# Fitting a minibinder to a bacterial adenylyltransferase

The surface we are looking at belongs to the probable nicotinate-nucleotide adenylyltransferase of Campylobacter jejuni. It takes in a loop carrying P42, F43 and K44, a stretch from K78 to S83, a patch around W114 and H115, and a helix bearing S152 and R155.

The target sequence: MKIALFGGSFDPPHNGHNSVVLEALEKLDIDKLIIMPTYINPFKQSFSADEKQRFLWVKKLWGHLPKVEICDFETKQKRPVPSIESVKYLYKLYNPSKFYLLIGADHLEKLHLWHDFEKLNSLVEFVIANRNDIEIPKNFKDLKTDKKIASSFIRNTLNTNEVCEEIKDEVKKYYEKLQKN

The starting minibinder, 93 residues long: NKEKAIEKAVDQLLQQFKGEGDDKDEALDFFKSENGPVEAAKKYSKGPGQSEEMIDEFFDLLEIIAKLLGKNYKELKKEIKKYRKEAKKKAKQ

Computed backbone of the complex, before any changes:
């Protein structure tokens, strides 16, 4: 079995994330794409959607797609989870012959600082979600997205133009209520 | 230099959250604030239980950040040590 893991905060999920999902399903030779929301980063000033809400949005957007599984392993821990723990969990669950780990291009420079990086690197092939504005070393496989979209921009401005249509209205209402409280 | 050393430590702390690049900039501003390391220690200790390895990694990096910021390091270190003890106590439950 060949799998890919796409982790992210999805706070909120947006068209950039959707492009990565669709590109992964089209271009990677995989039997399963696992989408795994992370535990929220508490070290910021902006309001964040809780893990339950982010899981529901991710499931609504992509849970119906063939080969896609939405996984609550990281959110269920209710703590920060290093990628090595999630990768080991999925190895036990699926015993894959190939494991792609999808990461944003913004992580490339500091990737070697990830917890237990050498073990992680031995277990996965990294695949880069490239936004076209970052040059990728040729030894990395990449998935091209042509949009630079930031979840923080959506949260801070309530501009939901780049939020996927299925959840656009409820995302706006959710963050509006957080700002009032 | 100090600024780059702080950025490296913050980047290492944030790898656990696998945040997007904009989350990193917000976090850097948070940690560079006058009481940022103490607030980070407090938020971490009040969160869910963590392994002792993860607790030690987080708090070691946080003390490095507090030392590099320089202002009130002695007081920041005292508060960080308090929250490290609280986090370890919770981990044993």
């Amino acid at each position: 079995m060949k799998i890919a893991l796409f982790g992210g905060s999805f706070d909120p999920p947006h068209n950039g994330h959707n492009s990565v999902v669709l590109e992964a399903l089209e271009k990677l030779d995989i039997d399963k794409l696992i989408i795994m929301p992370t535990y929220i980063n508490p070290f910021k000033q902006s309001f964040s959607a809780d893990e339950k809400q982010r899981f529901l949005w991710v499931k609504k957007l992509w849970g119906h797609l063939p080969k896609v599984e939405i996984c609550d392993f990281e959110t269920k821990q209710k703590r920060p989870v290093p990628s090595i723990e999630s990768v080991k969990y999925l190895y036990k669950l699926y015993n894959p012959s190939k494991f792609y780990l999808l990461i944003g291009a913004d992580h490339l420079e500091k990737l070697h600082l990830w917890h237990d990086f050498e073990k992680l690197n031995s277990l996965v092939e990294f695949v880069i979600a490239n936004r076209n504005d970052i040059e990728i070393p040729k030894n990395f496989k990449d998935l091209k997205t042509d949009k630079k979209i930031a979840s923080s921009f959506i949260r801070n401005t309530l501009n939901t133009n780049e939020v996927c249509e299925e959840i656009k209205d409820e995302v706006k209402k959710y963050y509006e209520k957080l700002q009032k409280n | 230099n100090k600024e780059k050393a702080i950025e490296k430590a913050v980047d290492q702390l944030l790898q656990q959250f696998k945040g997007e690049g904009d989350d990193k900039d917000e976090a850097l501003d948070f940690f560079k604030s006058e009481n940022g390391p103490v607030e980070a220690a407090k938020k971490y200790s009040k969160g869910p239980g963590q392994s002792e390895e993860m607790i030690d990694e987080f708090f070691d990096l946080l003390e490095i950040i507090a030392k590099l910021l320089g202002k009130n390091y002695k007081e920041l270190k005292k508060e960080i040590k308090k929250y490290r003890k609280e986090a370890k106590k919770k981990a044993k439950q």

All structures and changes in binding came from computation, with no measurement to confirm them. Each design was made from the best one so far, which I'll call the baseline, and compared with it. Mutated positions always belong to the binder.

## The R79 loop and the polar surface near K44

Let's begin with Q to V at position 50, where a loop glutamine rested against target R79. The predicted effect was neutral, and the baseline stayed. Valine lay against R79 too, suggesting that this contact did not need an amide.

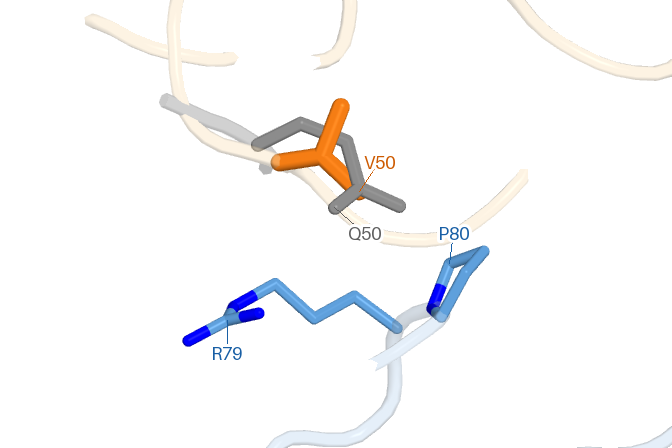
Q to V at position 50 beside target R79 and P80, with the old side chain gray, the new one orange and target residues blue. Throughout, dashed lines are the polar contacts of just the one model drawn; some don't hold up in repeat predictions, and the text doesn't count them.

Next came D to E at position 23 in helix 2, whose aspartate formed salt bridges with target K44 and R155. This was predicted to stabilize the complex slightly, and it became the baseline. Glutamate kept the K44 bridge, lay along that lysine and hydrogen bonded to target S9, though the R155 bridge was absent here. Its extra methylene probably supplied useful reach.

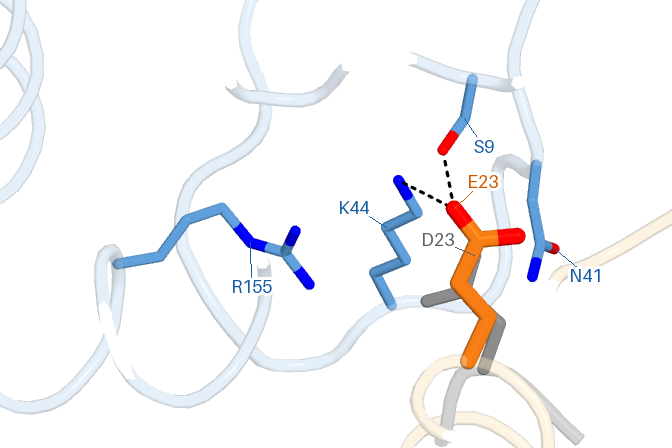
D to E at position 23, with target S9, K44 and R155.

E to Q at position 20 changed a loop residue that hydrogen bonded to target H17. The predicted effect was negative, so glutamate stayed. No reliable bound arrangement emerged, but since the two side chains are similar in size, the charge may have mattered.

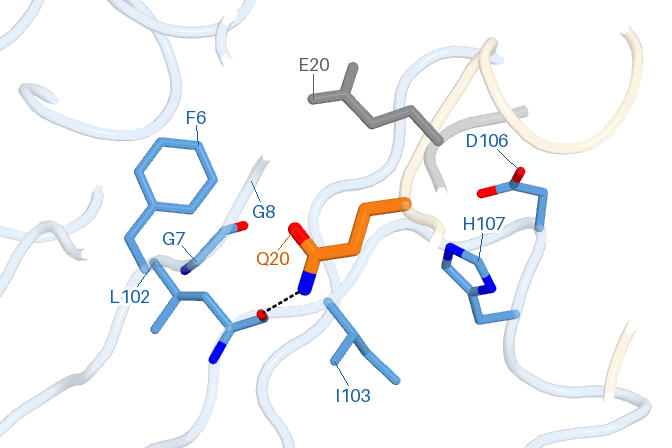
E to Q at position 20, with target G7, G8, D106 and H107.

## Around target F43 and P80

One design paired F to V at position 30 with P to Q at position 48. The phenylalanine had touched target F43, and the proline target K78 and R79. Predicted stability hardly moved, and neither mutation was kept. Valine met target F43 and Q45, while the glutamine's backbone hydrogen bonded to R79, so both sites seemed to allow some variation.

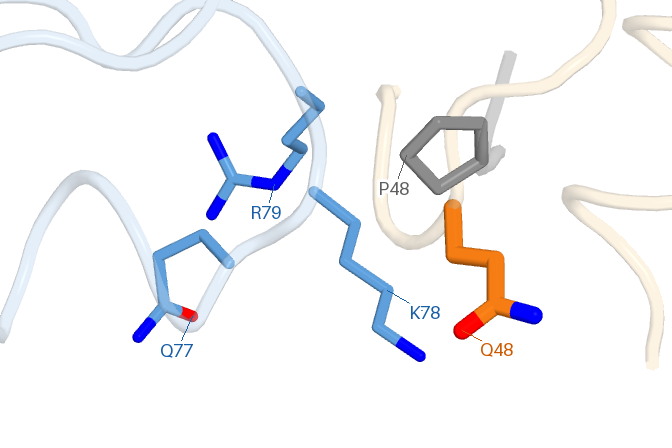
P to Q at position 48, with target Q77, K78 and R79.

Now take F to Y at position 17, G to Q at position 19 and P to W at position 48. On the target, the phenylalanine had contacted N41, P42, F43 and P80, the glycine backbone H107, and the proline K78 and R79. The predicted effect was neutral, leaving the baseline alone. Tyrosine lay along target P80 to P82, glutamine bonded to N41, and tryptophan covered P42, F43, R79 and P80. Hydrogen bonds lost at target H17 and S152 may have offset those gains.

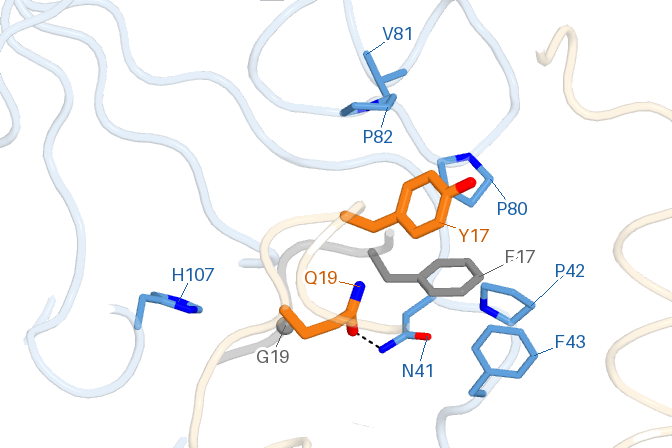
F to Y at position 17 and G to Q at position 19, with target N41, P80 and H107.

F to L at position 30 and F to W at position 31 replaced neighbors in helix 2 that both leaned on target F43. Together they were predicted to destabilize the complex greatly, and were dropped. The binder could not be placed with confidence. With valine tolerated at position 30 earlier, I suspect the bulky tryptophan, although it was never tested alone.

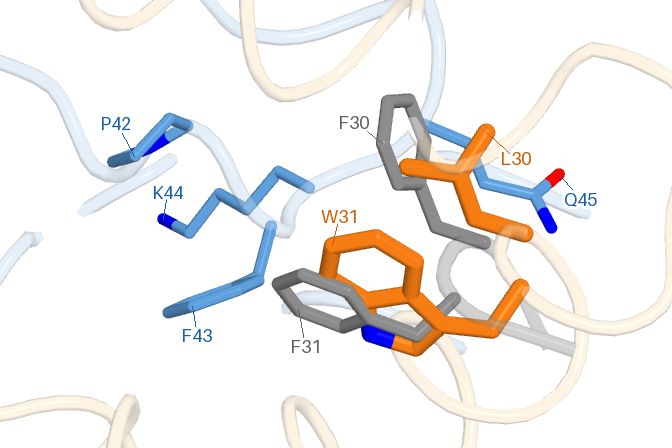
F to L at position 30 and F to W at position 31, with target P42 to Q45.

P to W at position 48 returned alongside E to N at position 53. The proline had lain against target K78 and R79, while the helix 4 glutamate only grazed target H115. The predicted effect was negative, and the baseline held. There was no dependable structure to inspect. Tryptophan had been tolerated here in other company, which points tentatively to position 53.

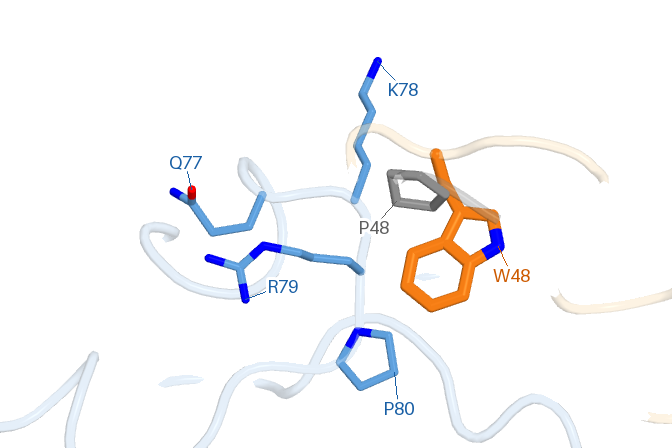
P to W at position 48, with target Q77 to P80.

Another design combined F to Y at position 17 with K to L at position 43. The phenylalanine had touched target N41 to F43 and P80, and the helix 3 lysine had bonded to the backbone of target P42. The complex was predicted to be about as stable as before, so neither was adopted. Tyrosine met target N41 and K44, and leucine met target F43, apparently an even trade.

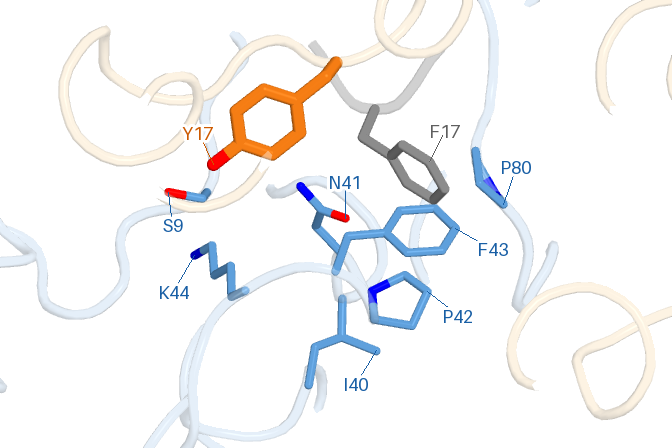
F to Y at position 17, with target N41, K44 and P80.

## Near target E74 and S83

Consider K to V at position 18. This loop lysine formed a salt bridge with target E74, bonded to the backbone of V81 and touched S83. The mutation was predicted to destabilize the complex and was discarded. Its binding geometry was uncertain, but a valine side chain cannot make hydrogen bonds, a likely handicap among these polar partners.

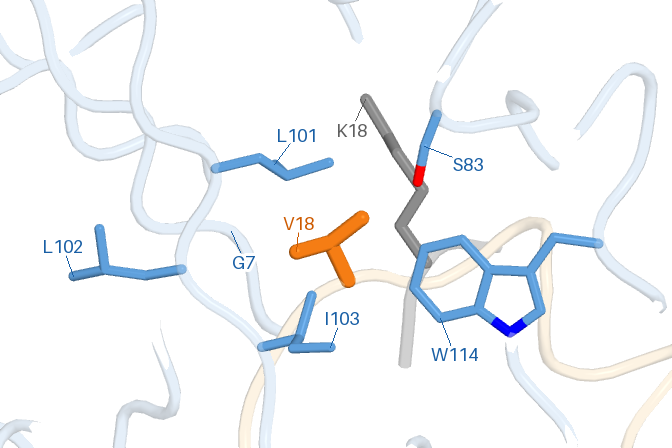
K to V at position 18, with the old binder overlaid on the new pose, near target G7, S83 and W114.

K to D at position 8 came with K to N at position 18. The first lysine, in helix 1, had no lasting target contact; the second engaged target E74, V81 and S83. The predicted effect was strongly positive, and both entered the baseline. Aspartate formed a salt bridge with target K110, while asparagine touched target T38 and hydrogen bonded to S83. Better charge pairing and a compact polar fit are both plausible, and this design cannot separate them.

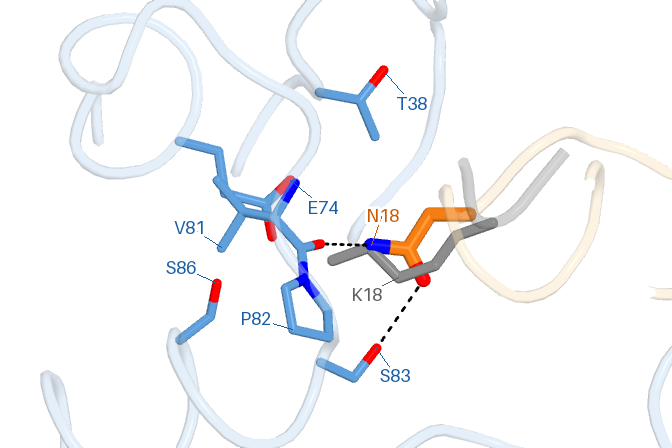
K to N at position 18, with target T38, E74, V81 and S83.

N to H at position 18 then replaced that asparagine beside target T38 and S83. A large destabilization was predicted, so asparagine remained. Yet histidine hydrogen bonded to target E74 and S83 and touched G7, so its own contacts don't explain the result. Perhaps accommodating the ring cost contacts elsewhere: binder D11 lost its salt bridge to target K110, and binder L13 and L14 left target F43.

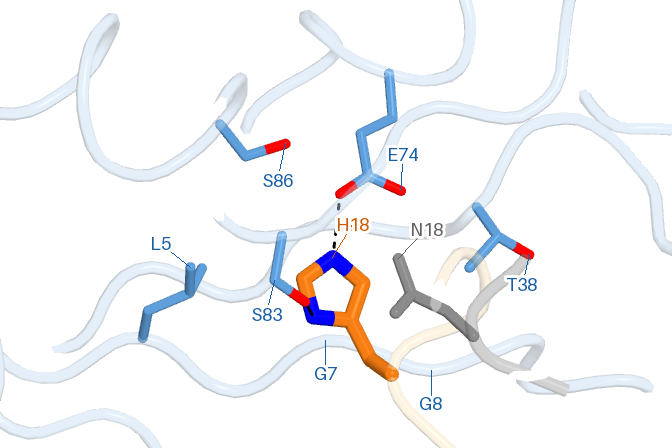
N to H at position 18, with target G7, T38, E74 and S83.

## The P80 loop and the H115 patch

The next design made L to W at position 13, Y to M at position 44 and G to W at position 47. Leucine had touched target F43, tyrosine had touched P42, and the loop glycine had scarcely reached K78. The set was predicted to stabilize the complex and was carried forward whole. Binder W13 kept the F43 contact, M44 had no consistent partner, and W47 lay on target R79 and P80. Binder Q16 also gained a backbone hydrogen bond to target V81. A broad ring suits arginine and proline surfaces and may have helped, though no mutation was isolated.

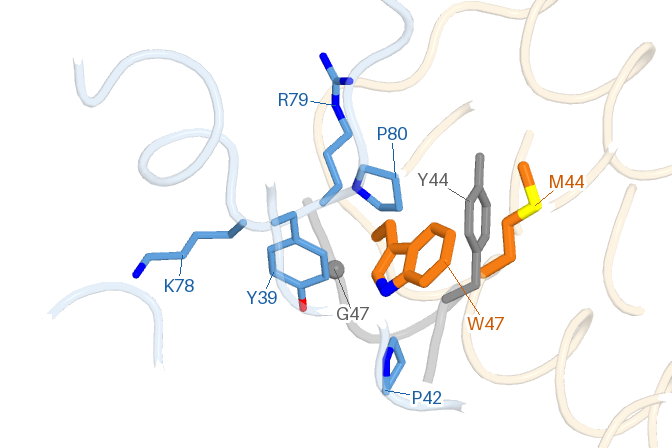
G to W at position 47 and Y to M at position 44, with target P42, R79 and P80.

What about W to Y at position 47, exchanging the ring that covered target R79 and P80? The predicted effect was negative, and tryptophan stayed. Tyrosine retained both partners and added target I40, but binder Q16 lost its contacts with target P80 and V81. The larger ring may have supported that neighboring arrangement better.

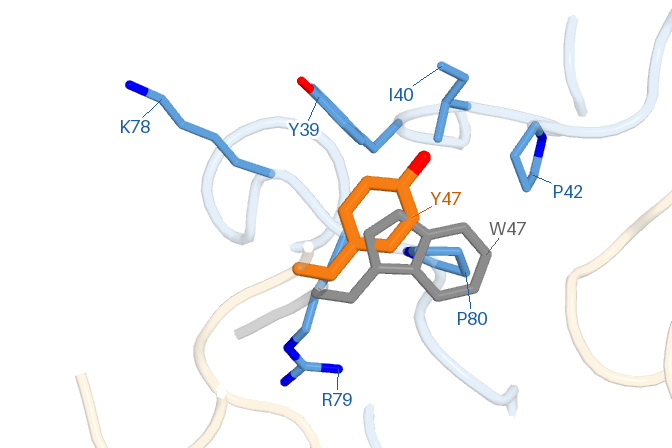
W to Y at position 47, with target I40, R79 and P80.

In helix 4, E to G at position 53 accompanied E to D at position 57. Both glutamates had rested against target H115, the latter also hydrogen bonding to it. The pair was predicted to destabilize the complex and was set aside. Aspartate preserved the hydrogen bond, whereas glycine hardly reached H115. Lost packing or a less stable helix could account for this.

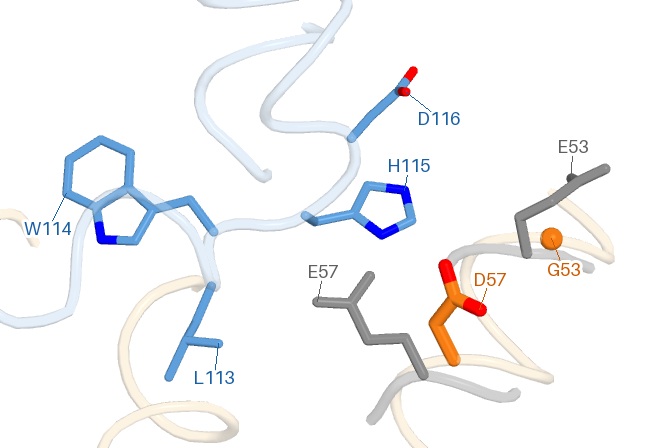
E to G at position 53 and E to D at position 57, with target L113 to D116.

## Between target T38, P82 and W114

N to K at position 18 was combined with K to R at position 43 and N to G at position 72. Binder N18 by now touched target T38 and bonded to E74, S83 and the V81 backbone. Binder K43 lay on target P42 and F43, and binder N72 had no regular partner. The predicted effect was negative, and none was kept. Lysine restored the E74 salt bridge without the S83 hydrogen bond, arginine bonded to the P42 backbone, and glycine remained unengaged. That fits a preference for asparagine at position 18 without proving it.

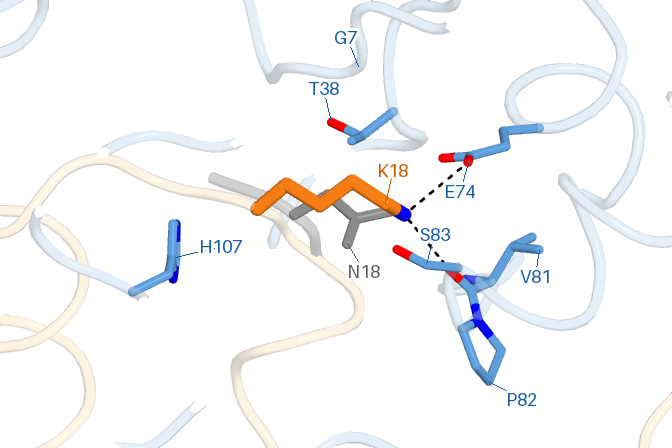
N to K at position 18, with target T38, E74, V81 and S83.

Then came F to E at position 17 with M to I at position 54. The phenylalanine had nestled against target Y39 to P42 and P80, and the methionine against target P82. This was predicted to destabilize the complex severely, so the baseline stood. The binder shifted, with glutamate hydrogen bonding to target S9 and N41, and isoleucine touching P82 and H115. A carboxylate was probably a poor substitute for a ring among prolines, though isoleucine may have contributed.

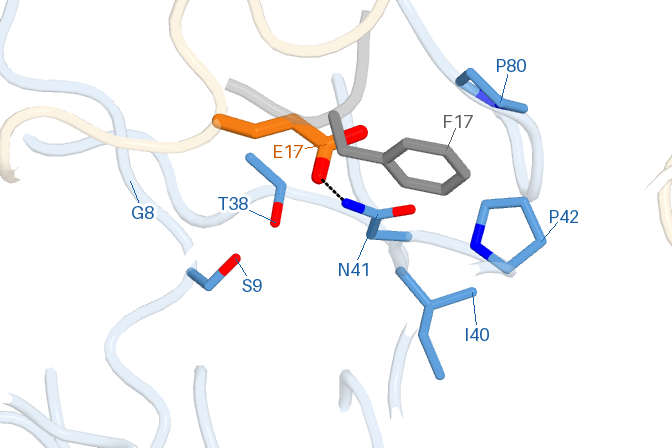
F to E at position 17, with target S9, T38, N41 and P80.

Q to A at position 15 went with K to R at position 43 and E to L at position 79. The glutamine had touched target W114 and bonded to the H115 backbone, the lysine had met target P42 and F43, and the helix 5 glutamate had no persistent contact. The predicted effect was strongly negative, and all were dropped. Alanine stayed against W114 but lost the H115 bond, arginine again traded packing for a bond to P42, and leucine found no partner. Losing the amide may have hurt, but so may the arginine, which appeared only in unfavorable designs.

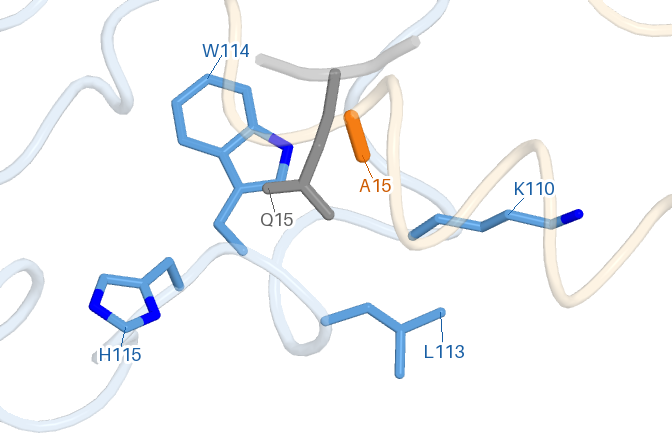
Q to A at position 15, with target L113, W114 and H115.

F to Q at position 17 and W to S at position 47 changed residues that both touched target P80, the first also lining Y39 to P42 and the second R79. The prediction was a large destabilization, and neither survived. In a shifted complex, glutamine retained only P80 and serine only R79. The loss of aromatic surface seems the likely cause, in unknown shares.

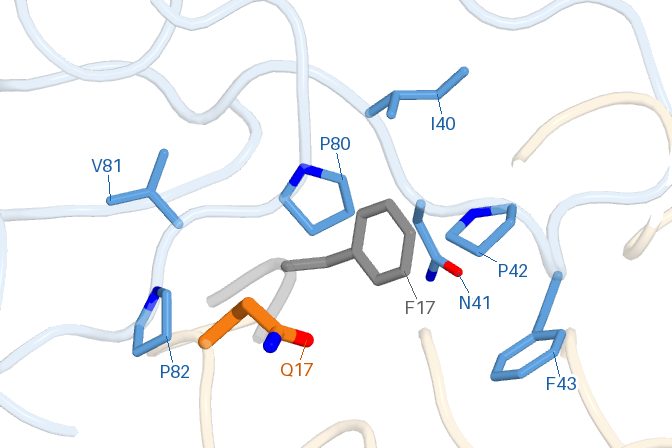
F to Q at position 17, with target I40, N41, P42 and P80.

G to E at position 49 was paired with M to W at position 54. The loop glycine's backbone had bonded to target R79, and the methionine had touched target P82. The predicted effect was sharply negative, leaving the baseline in place. The binder moved: glutamate only brushed target Q77 and R79, while tryptophan met P80 and P82. The loop may have needed glycine's flexibility, or position 54 an unbranched chain, since the isoleucine design had also shifted.

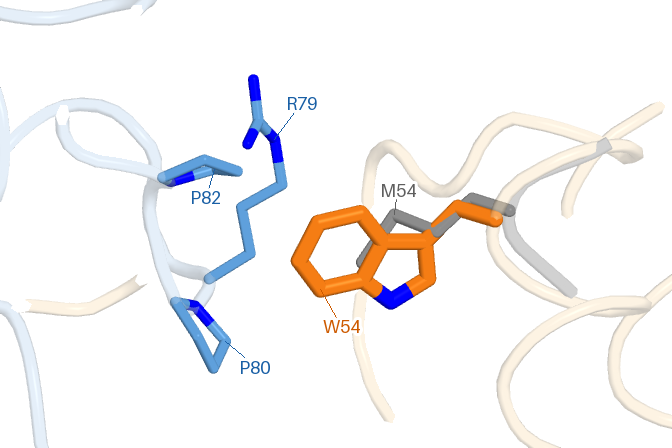
M to W at position 54, with the old binder overlaid on the new pose, near target R79, P80 and P82.

## The whole interface

The best design carried K to D at position 8, L to W at position 13, K to N at position 18, D to E at position 23, Y to M at position 44 and G to W at position 47. Together these were predicted to stabilize the complex greatly relative to the start, with moderate confidence in the modelled interface.

Its sequence: NKEKAIEDAVDQWLQQFNGEGDEKDEALDFFKSENGPVEAAKKMSKWPGQSEEMIDEFFDLLEIIAKLLGKNYKELKKEIKKYRKEAKKKAKQ

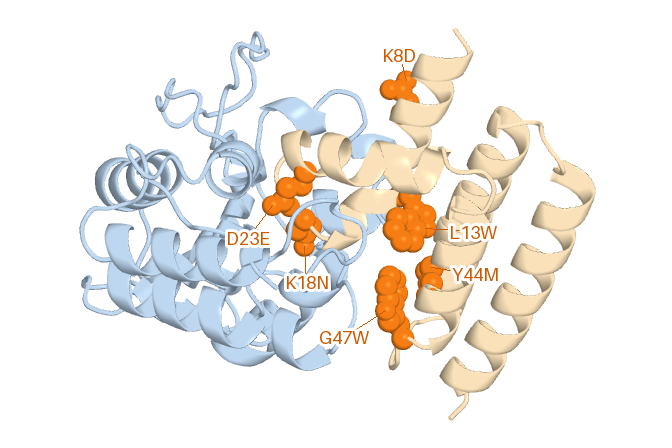
The whole final complex, with the target pale blue, the binder pale orange and side chains that differ from the start as orange spheres.

So what does this target want? The predictions favored aromatic packing around target P80, from phenylalanine at binder position 17 and tryptophan at 47, and around target F43, from binder W13, F30 and F31. They favored a small amide at position 18, facing target E74 and S83. They also favored acids: aspartate at position 8 near target K110, glutamate at 20 near H17 and glutamate at 23 near K44. Binder Q15, G49, E53, M54 and E57 seemed worth preserving, though that evidence, as for several of these positions, came from combined mutations.

The clearest things to avoid, each predicted to be unfavorable alone, were valine or histidine at position 18, glutamine at 20 and tyrosine at 47. Less directly, the predictions argued against a nonaromatic polar side chain at position 17, arginine at 43 and extra bulk at 31 or 54.